Designing a nanobody against the KEOPS complex Pcc1-like subunit

Target, the KEOPS complex Pcc1-like subunit from Methanomicrobium sp.: MKITGEISTQHTHPECVAKALDTDNMPYMKTAVRENTVVFTIESEKIRSVVATTDDYLMNLKIAQDMCEIEKDKKTAEKDRKHN

Starting nanobody, numbered sequentially along the chain: QVQLVESGGGLVQAGGSLRLACIASGRGFDKYDIAWFRQAPGKEREFVAAITPDYGVTYYGESVKGRFTISRDNAKNTVYLQMNRLKPEDTAVYFCAAELAGPGRNLEADDMSFWGQGTQVTVSS

Computed backbone of the complex, before any changes:
């Protein structure tokens, strides 16, 4: 019996976040970007594996979002410096 | 710490729809994973679907994916299971269960601490 896990999250920089997650070519995991949404899906025959992998993904997602906000802040700060 | 009551079960013809509700009382509903399980007579209890309190991550068993949708309304302390395109094989007692969300979470029946009384769903052919 297979279990499917899914999460959809909203981001201001969804393509940055998806790229930073470095999703593998693993056939049981998929990450997709639709407008402002990053959608992650996973399936496995063991619910514990699905849950554990999804929890790892959420931790990495938080890191990726923080990194993508830092890149935007650097861009804004550089822009402000040039206006001086 | 949480009490669960299921509602919405009944008799329905194949191809029909039902919506189950798992209504929670007690404190901290917004911190619990909520799962639905089902058990037909003489069968093992089967995982159906689950939803987490943070990010609203959803999980589905293969037999119900695409037909059932789990959702959560924290304002009403309620989790819903929308069951569409019902089949006779969906006939079972449906239970909701809760476990405090957190690191190392597991949605297997043996790891769920709180259970409702169950509601019967019967799908006639």
């Amino acid at each position: 019996m297979k279990i499917t896990g899914e999460i959809s999250t909203q981001h201001t920089h969804p393509e940055c976040v998806a790229k930073a997650l470095d999703t593998d070519n693993m056939p049981y995991m998929k990450t997709a970007v639709r407008e402002n949404t990053v959608v992650f899906t996973i399936e496995s025959e063991k619910i514990r594996s699905v849950v554990a992998t999804t929890d790892d993904y959420l931790m990495n997602l938080k890191i990726a979002q923080d990194m993508c906000e830092i890149e935007k802040d650097k861009k804004t700060a550089e822009k402000d410096r040039k206006h001086n | 710490q949480v009490q669960l009551v299921e509602s919405g079960g009944g008799l329905v013809q194949a191809g029909g729809s039902l919506r189950l509700a798992c209504i929670a009382s007690g404190r901290g509903f917004d911190k619990y994973d909520i799962a639905w399980f089902r058990q037909a007579p003489g069968k093992e209890r089967e995982f159906v679907a689950a939803i987490t309190p943070d990010y609203g991550v959803t999980y589905y068993g293969e037999s119900v994916k695409g037909r059932f949708t789990i959702s959560r309304d924290n304002a009403k302390n309620t989790v819903y299971l929308q069951m569409n395109r019902l089949k006779p094989e969906d006939t079972a007692v449906y239970f909701c269960a809760a476990e405090l969300a957190g690191p190392g979470r597991n949605l297997e029946a043996d790891d769920m601490s709180f259970w409702g009384q169950g509601t019967q769903v019967t799908v006639s052919s």

Every structure here is computed, and every effect on binding is a judgment drawn from how a prediction rates the interface, not a measurement.

1. Problem: What does V57N, in the binder's CDR2, do to the starting design? Solution: The candidate ranks far worse. Binder V57 rests against target I7 and T54, whereas with asparagine the nanobody cannot be placed reliably on the target. A polar amide is probably a poor substitute for a branched hydrocarbon between the target's strand and helix. The starting design remains the parent sequence.

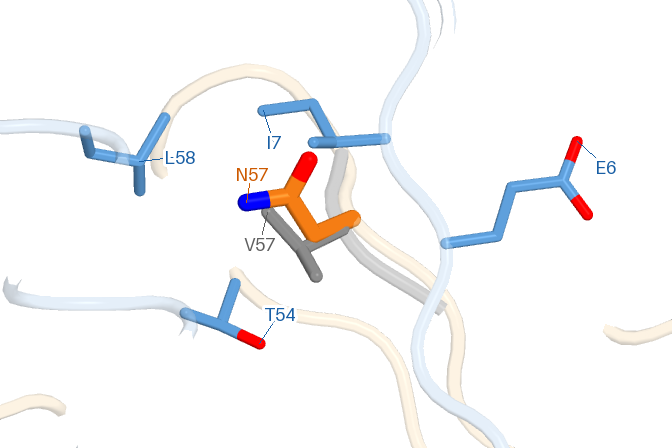
Binder edit V57N is laid onto the earlier design's pose, with the old side chain gray, the new one orange, and target E6, I7, T54 and L58 blue. The close-ups each come from a single predicted structure, whose polar contacts are dashed; some don't hold up in repeat predictions, and the text doesn't count them.

2. Problem: How does the CDR2 edit Y59A fare? Solution: Predicted affinity decreases. Binder Y59 spans target G5, V50, V51 and T54, and the alanine candidate has no dependable binding pose. Because glycine has no side chain, target G5 plausibly leaves a hollow that an aromatic ring can fill and a methyl group cannot. Y59 stays.

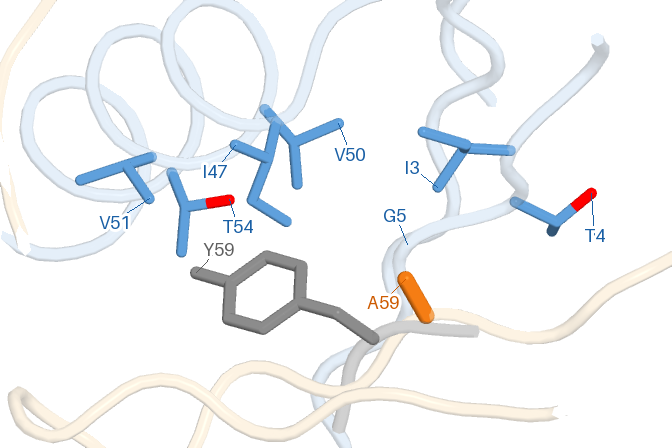
Binder edit Y59A is shown with target I3, T4, G5, I47, V50, V51 and T54.

3. Problem: What follows from pairing Y55M in CDR2 with A101S in CDR3? Solution: This candidate ranks better. Binder Y55 lies against target I7, T9 and L58, while methionine keeps the T9 and L58 contacts. Binder position 101 makes no consistent contact before or after. A flexible, nonpolar chain may settle beside L58 more easily than a rigid ring, but neither edit is tested alone. Both enter the parent sequence.

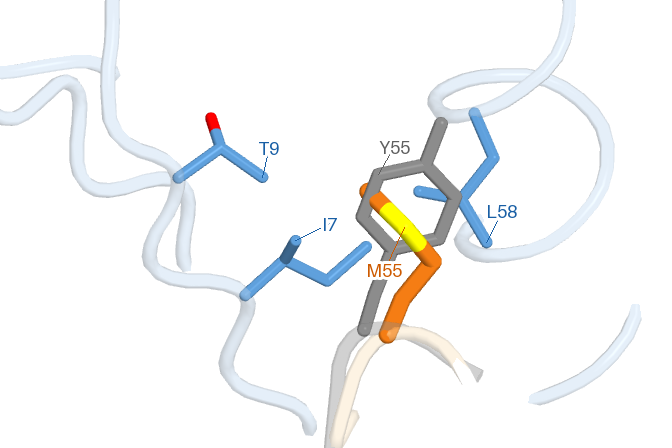
Binder edit Y55M appears beside target I7, T9 and L58.

4. Problem: Does lengthening a CDR2 side chain with D54E matter? Solution: Predicted affinity increases. Neither acid holds a contact with the target, but binder N106, over in CDR3, gains a hydrogen bond to the backbone of target R48. Since the charge is unchanged, the extra methylene may act indirectly, by altering how the loops sit. D54E is carried forward.

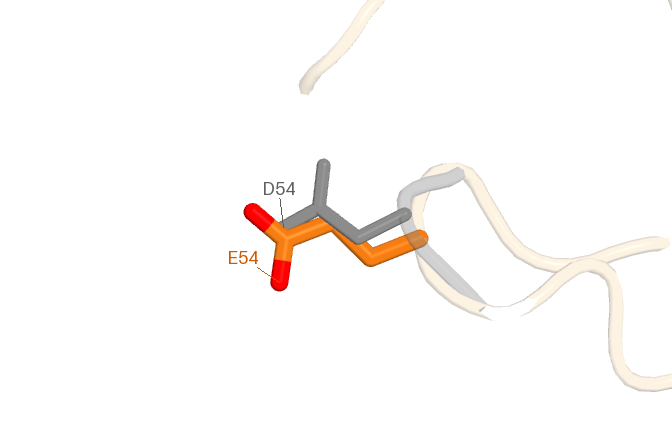
Binder edit D54E is shown with no target residue near enough to draw.

5. Problem: What is the effect of P103L in CDR3? Solution: It ranks worse than the parent sequence. Binder P103 grazes target D55; leucine has no lasting contact, and the hydrogen bond from binder N106 to the target R48 backbone disappears. Proline restricts its own backbone, so its value here may lie in shaping the loop. The edit is dropped.

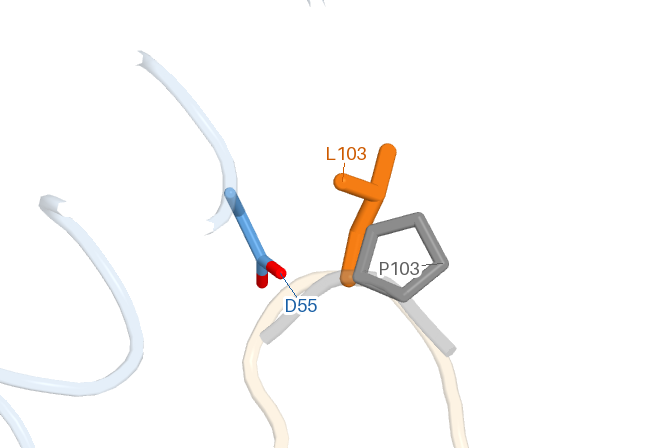
Binder edit P103L is drawn with target D55.

6. Problem: How does a candidate carrying the CDR3 edit G104D compare? Solution: Predicted affinity decreases sharply. The backbone of binder G104 hydrogen-bonds to target R48, which aspartate only brushes. Binder N106 also loses its hydrogen bond and packing with R48, and binder F47 parts from target I47. An acid might seem a natural partner for arginine, but this turn probably depends on glycine's small size or backbone freedom. G104 is retained.

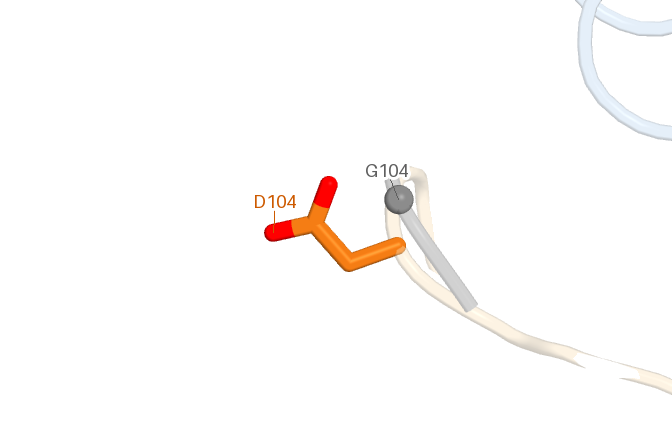
Binder edit G104D is shown without target residues, as none is close enough to draw.

7. Problem: What happens when M55Y in CDR2 accompanies R105S in CDR3? Solution: The pair ranks far worse. Binder M55 now touches only target L58, and tyrosine adds I7. Binder R105 packs against target V51 and forms a salt bridge with target D55, whereas serine scarcely reaches V51. Hydrogen bonds also vanish from binder Y59 to target T54, and from binder G104 and N106 to target R48. Losing the long, positive side chain is a likely cause, though M55Y may contribute. Neither edit is kept.

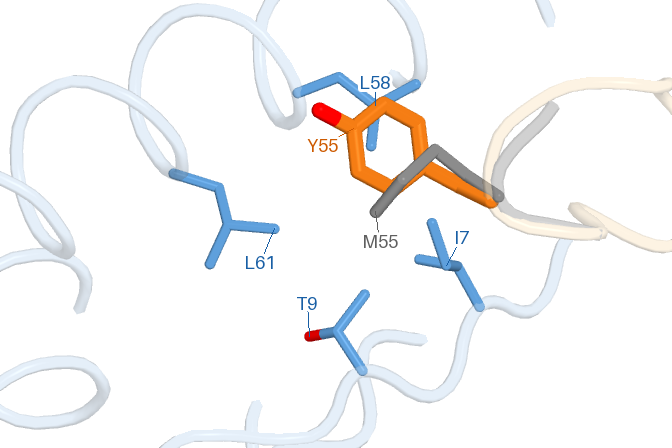
Binder edit M55Y is displayed with target I7, T9, L58 and L61.

8. Problem: Where does L107R, in CDR3, leave the design? Solution: Predicted affinity decreases greatly. Binder L107 sits against target I47 and V51, and with arginine no convincing arrangement of the complex emerges. Those helix residues offer a hydrocarbon surface, where burying a charge is probably costly. The parent sequence is unchanged.

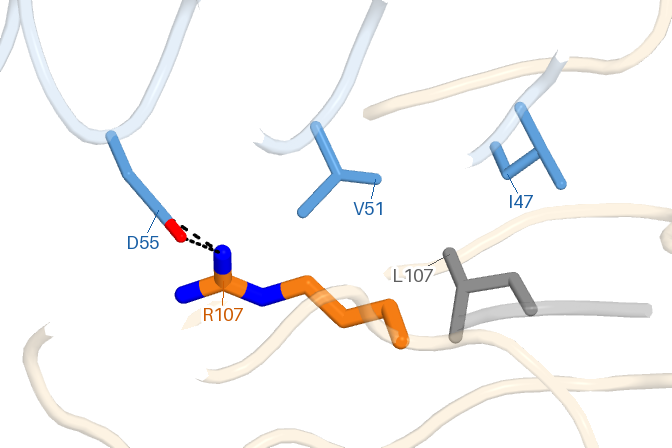
Binder edit L107R appears with target I47, V51 and D55.

9. Problem: What does the CDR3 edit G102K bring? Solution: The candidate ranks better. Binder G102 makes glancing contact with target D55, and lysine has no consistent target partner, so the contacts do not explain the gain. Longer-range attraction to that acid or a less floppy loop is possible, but both are conjecture. G102K joins the parent sequence.

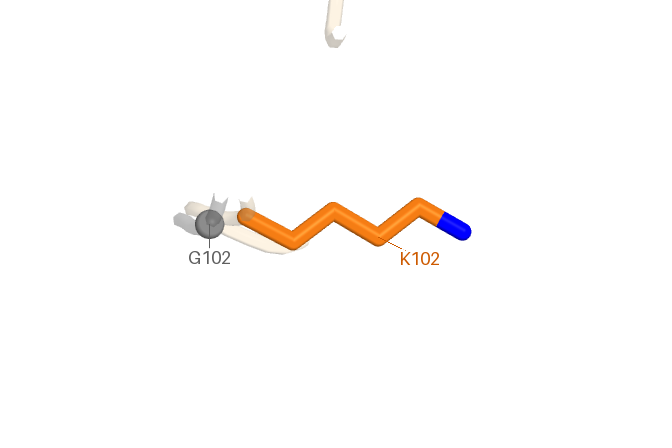
Binder edit G102K is shown with no target residue within drawing range.

10. Problem: How do Y59N in CDR2 and N106E in CDR3 perform together? Solution: They rank far worse. In the parent sequence, binder Y59 covers target G5, V50, V51 and T54 and hydrogen-bonds to T54, while binder N106 leans on target R48 and bonds to its backbone. The candidate's pose is too uncertain to assign new contacts. Harm from removing the ring would agree with Y59A, but it cannot be separated from any effect of N106E. Both edits are discarded.

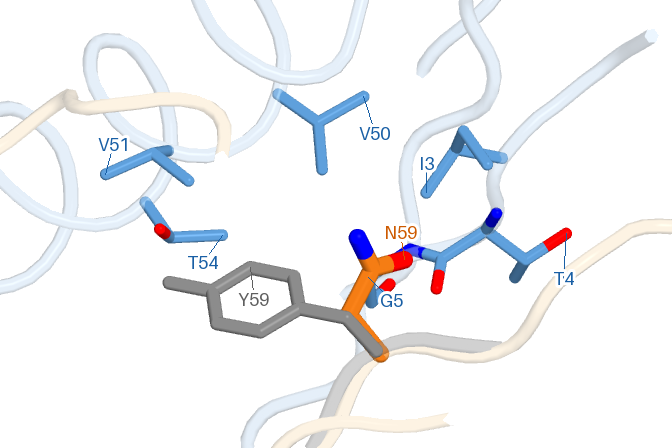
Binder edit Y59N is laid onto the earlier design's pose, among target I3, T4, G5, V50, V51 and T54.

11. Problem: What comes of removing a CDR3 side chain with E108G? Solution: Predicted affinity is essentially unchanged. Glutamate and glycine alike only skim target I47, which suggests that the binder's side chain adds little at this position. With no clear gain, the parent sequence keeps E108.

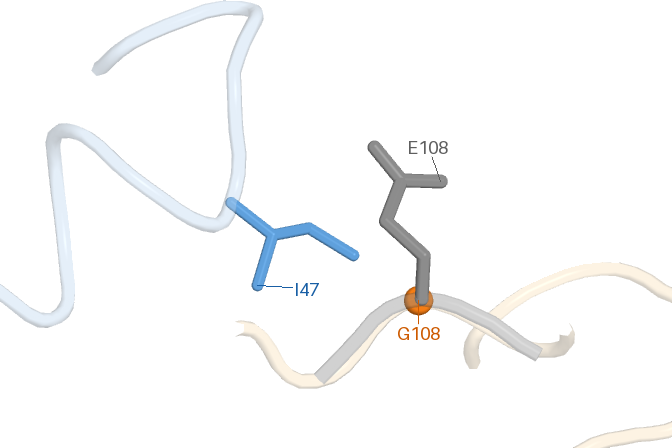
Binder edit E108G is drawn next to target I47.

12. Problem: What is the result of combining M55Y in CDR2 with N106G in CDR3? Solution: The combination ranks worse. Tyrosine reaches target I7 and K62 as well as the L58 that methionine touches. Glycine, however, trades binder N106's packing and hydrogen bond with target R48 for a faint touch, and binder E62 loses a hydrogen bond to the backbone of target K2. The looser hold on R48 may matter most, although the edits are not separated. Neither is adopted.

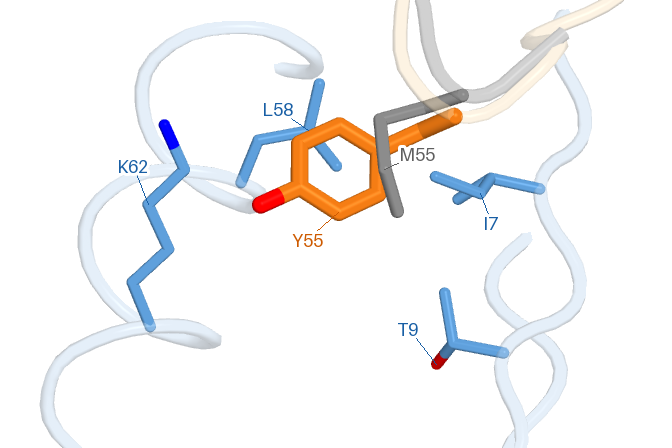
Binder edit M55Y is shown alongside target I7, T9, L58 and K62.

13. Problem: How does the design respond to L107D in CDR3? Solution: There is a large decrease in predicted affinity. Binder L107 rests on target V51 in the current parent sequence, and the aspartate candidate finds no reliable placement. Since arginine fares similarly, the likely need is for a nonpolar side chain, with charge of either sign unwelcome. L107 remains.

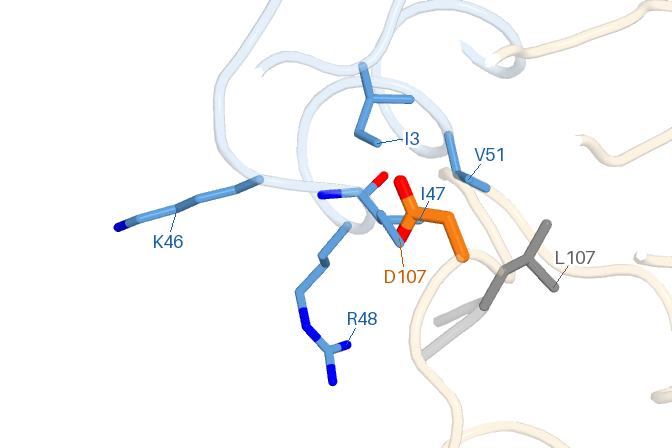
Binder edit L107D is laid onto the earlier design's pose, with target I3, K46, I47, R48 and V51.

14. Problem: What do V57I in CDR2 and A109P in CDR3 do jointly? Solution: This candidate ranks worse. Isoleucine preserves valine's contacts with target I7 and T54 and adds target L58, while neither residue at binder position 109 engages the target consistently. The contacts alone do not account for the decline: the extra methyl group could crowd the site, or proline could strain CDR3. The parent sequence stands.

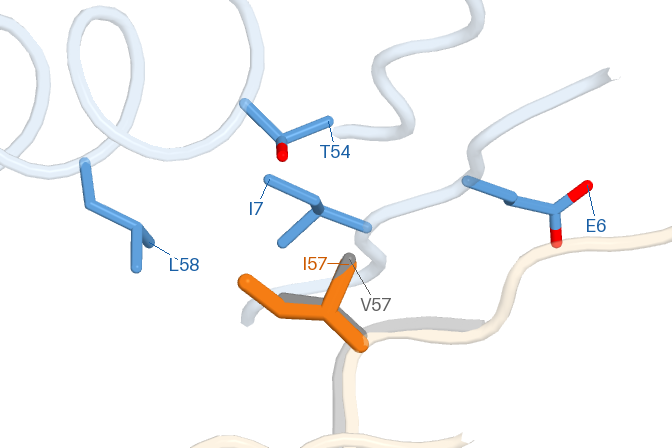
Binder edit V57I appears among target E6, I7, T54 and L58.

15. Problem: How does the CDR3 pair P103E and E108D compare with the parent sequence? Solution: Predicted affinity decreases steeply. Binder E103 lacks proline's light contact with target D55, and binder D108 brushes target I47 just as glutamate does. Binder G104 and N106 both lose their hydrogen bonds to target R48. The earlier P103L and E108G results point toward the missing proline, perhaps compounded by repulsion from D55, but this pair does not isolate it. Both edits are set aside.

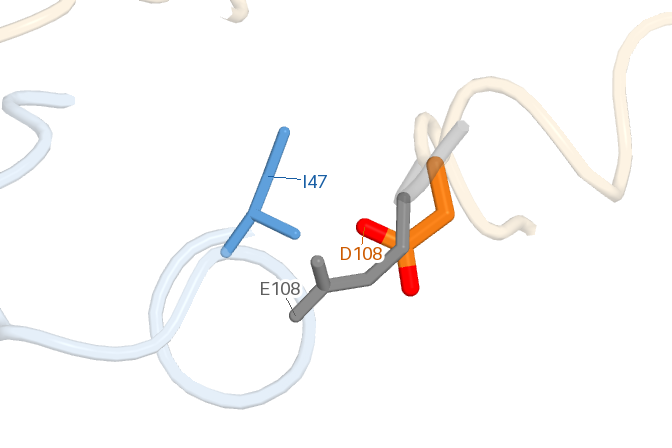
Binder edit E108D is displayed with target I47.

16. Problem: What happens with two glycine edits in CDR3, K102G and N106G? Solution: The candidate ranks worse. Binder position 102 has no persistent contact in either form. Binder G106 hardly touches target R48, where asparagine supplies packing and a hydrogen bond to the backbone. Undoing the favorable G102K and loosening the R48 contact could each play a part. Neither edit is carried forward.

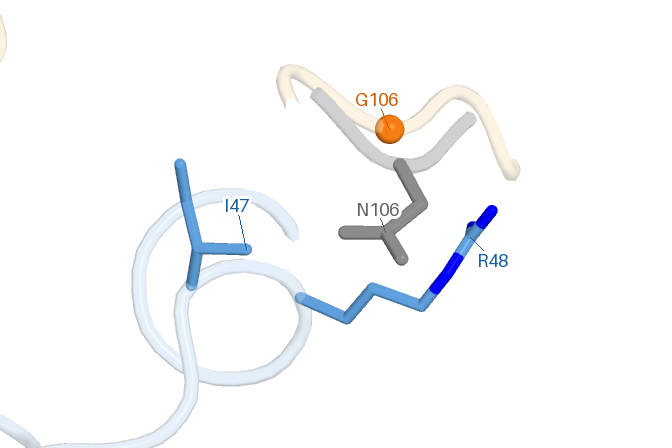
Binder edit N106G is shown with target I47 and R48.

The best design overall carries D54E, Y55M, A101S and G102K. It ranks far better than the start, and its predicted interface is moderately confident.

Final sequence: QVQLVESGGGLVQAGGSLRLACIASGRGFDKYDIAWFRQAPGKEREFVAAITPEMGVTYYGESVKGRFTISRDNAKNTVYLQMNRLKPEDTAVYFCAAELSKPGRNLEADDMSFWGQGTQVTVSS

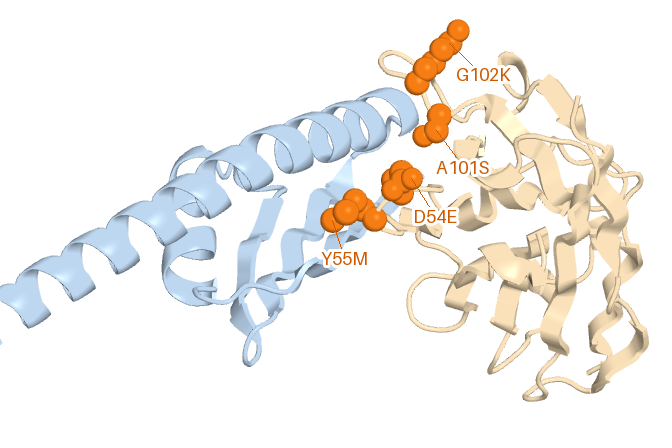
The whole final complex is shown with the target pale blue, the binder pale orange, and side chains that differ from the start as orange spheres.

For this target, the predictions favor a binder that pairs with its strand and covers the neighboring helix. Binder T58, Y60 and E62 make backbone hydrogen bonds with target E6, T4 and K2, respectively, and binder F47 rests on target I3 and I47, though no candidate edits these positions. The packing appears to call for a compact nonpolar residue at binder 57, an aromatic ring at 59, and a hydrophobic side chain at 107 against target V51. Methionine at binder 55 features in better-ranked designs than tyrosine does, but always in comparisons involving a second edit.

In CDR3, the predictions favor P103, G104 and N106, which together seem to sustain the hydrogen bonds to target R48, and a long, positive residue at 105 facing target D55. Binder E54 and K102 improve predicted affinity without steady contact, and position 108 tolerates glycine. The changes to avoid are an amide at binder 57, a small residue at 59, a charge at 107, and CDR3 edits that loosen the hold on target R48 or D55.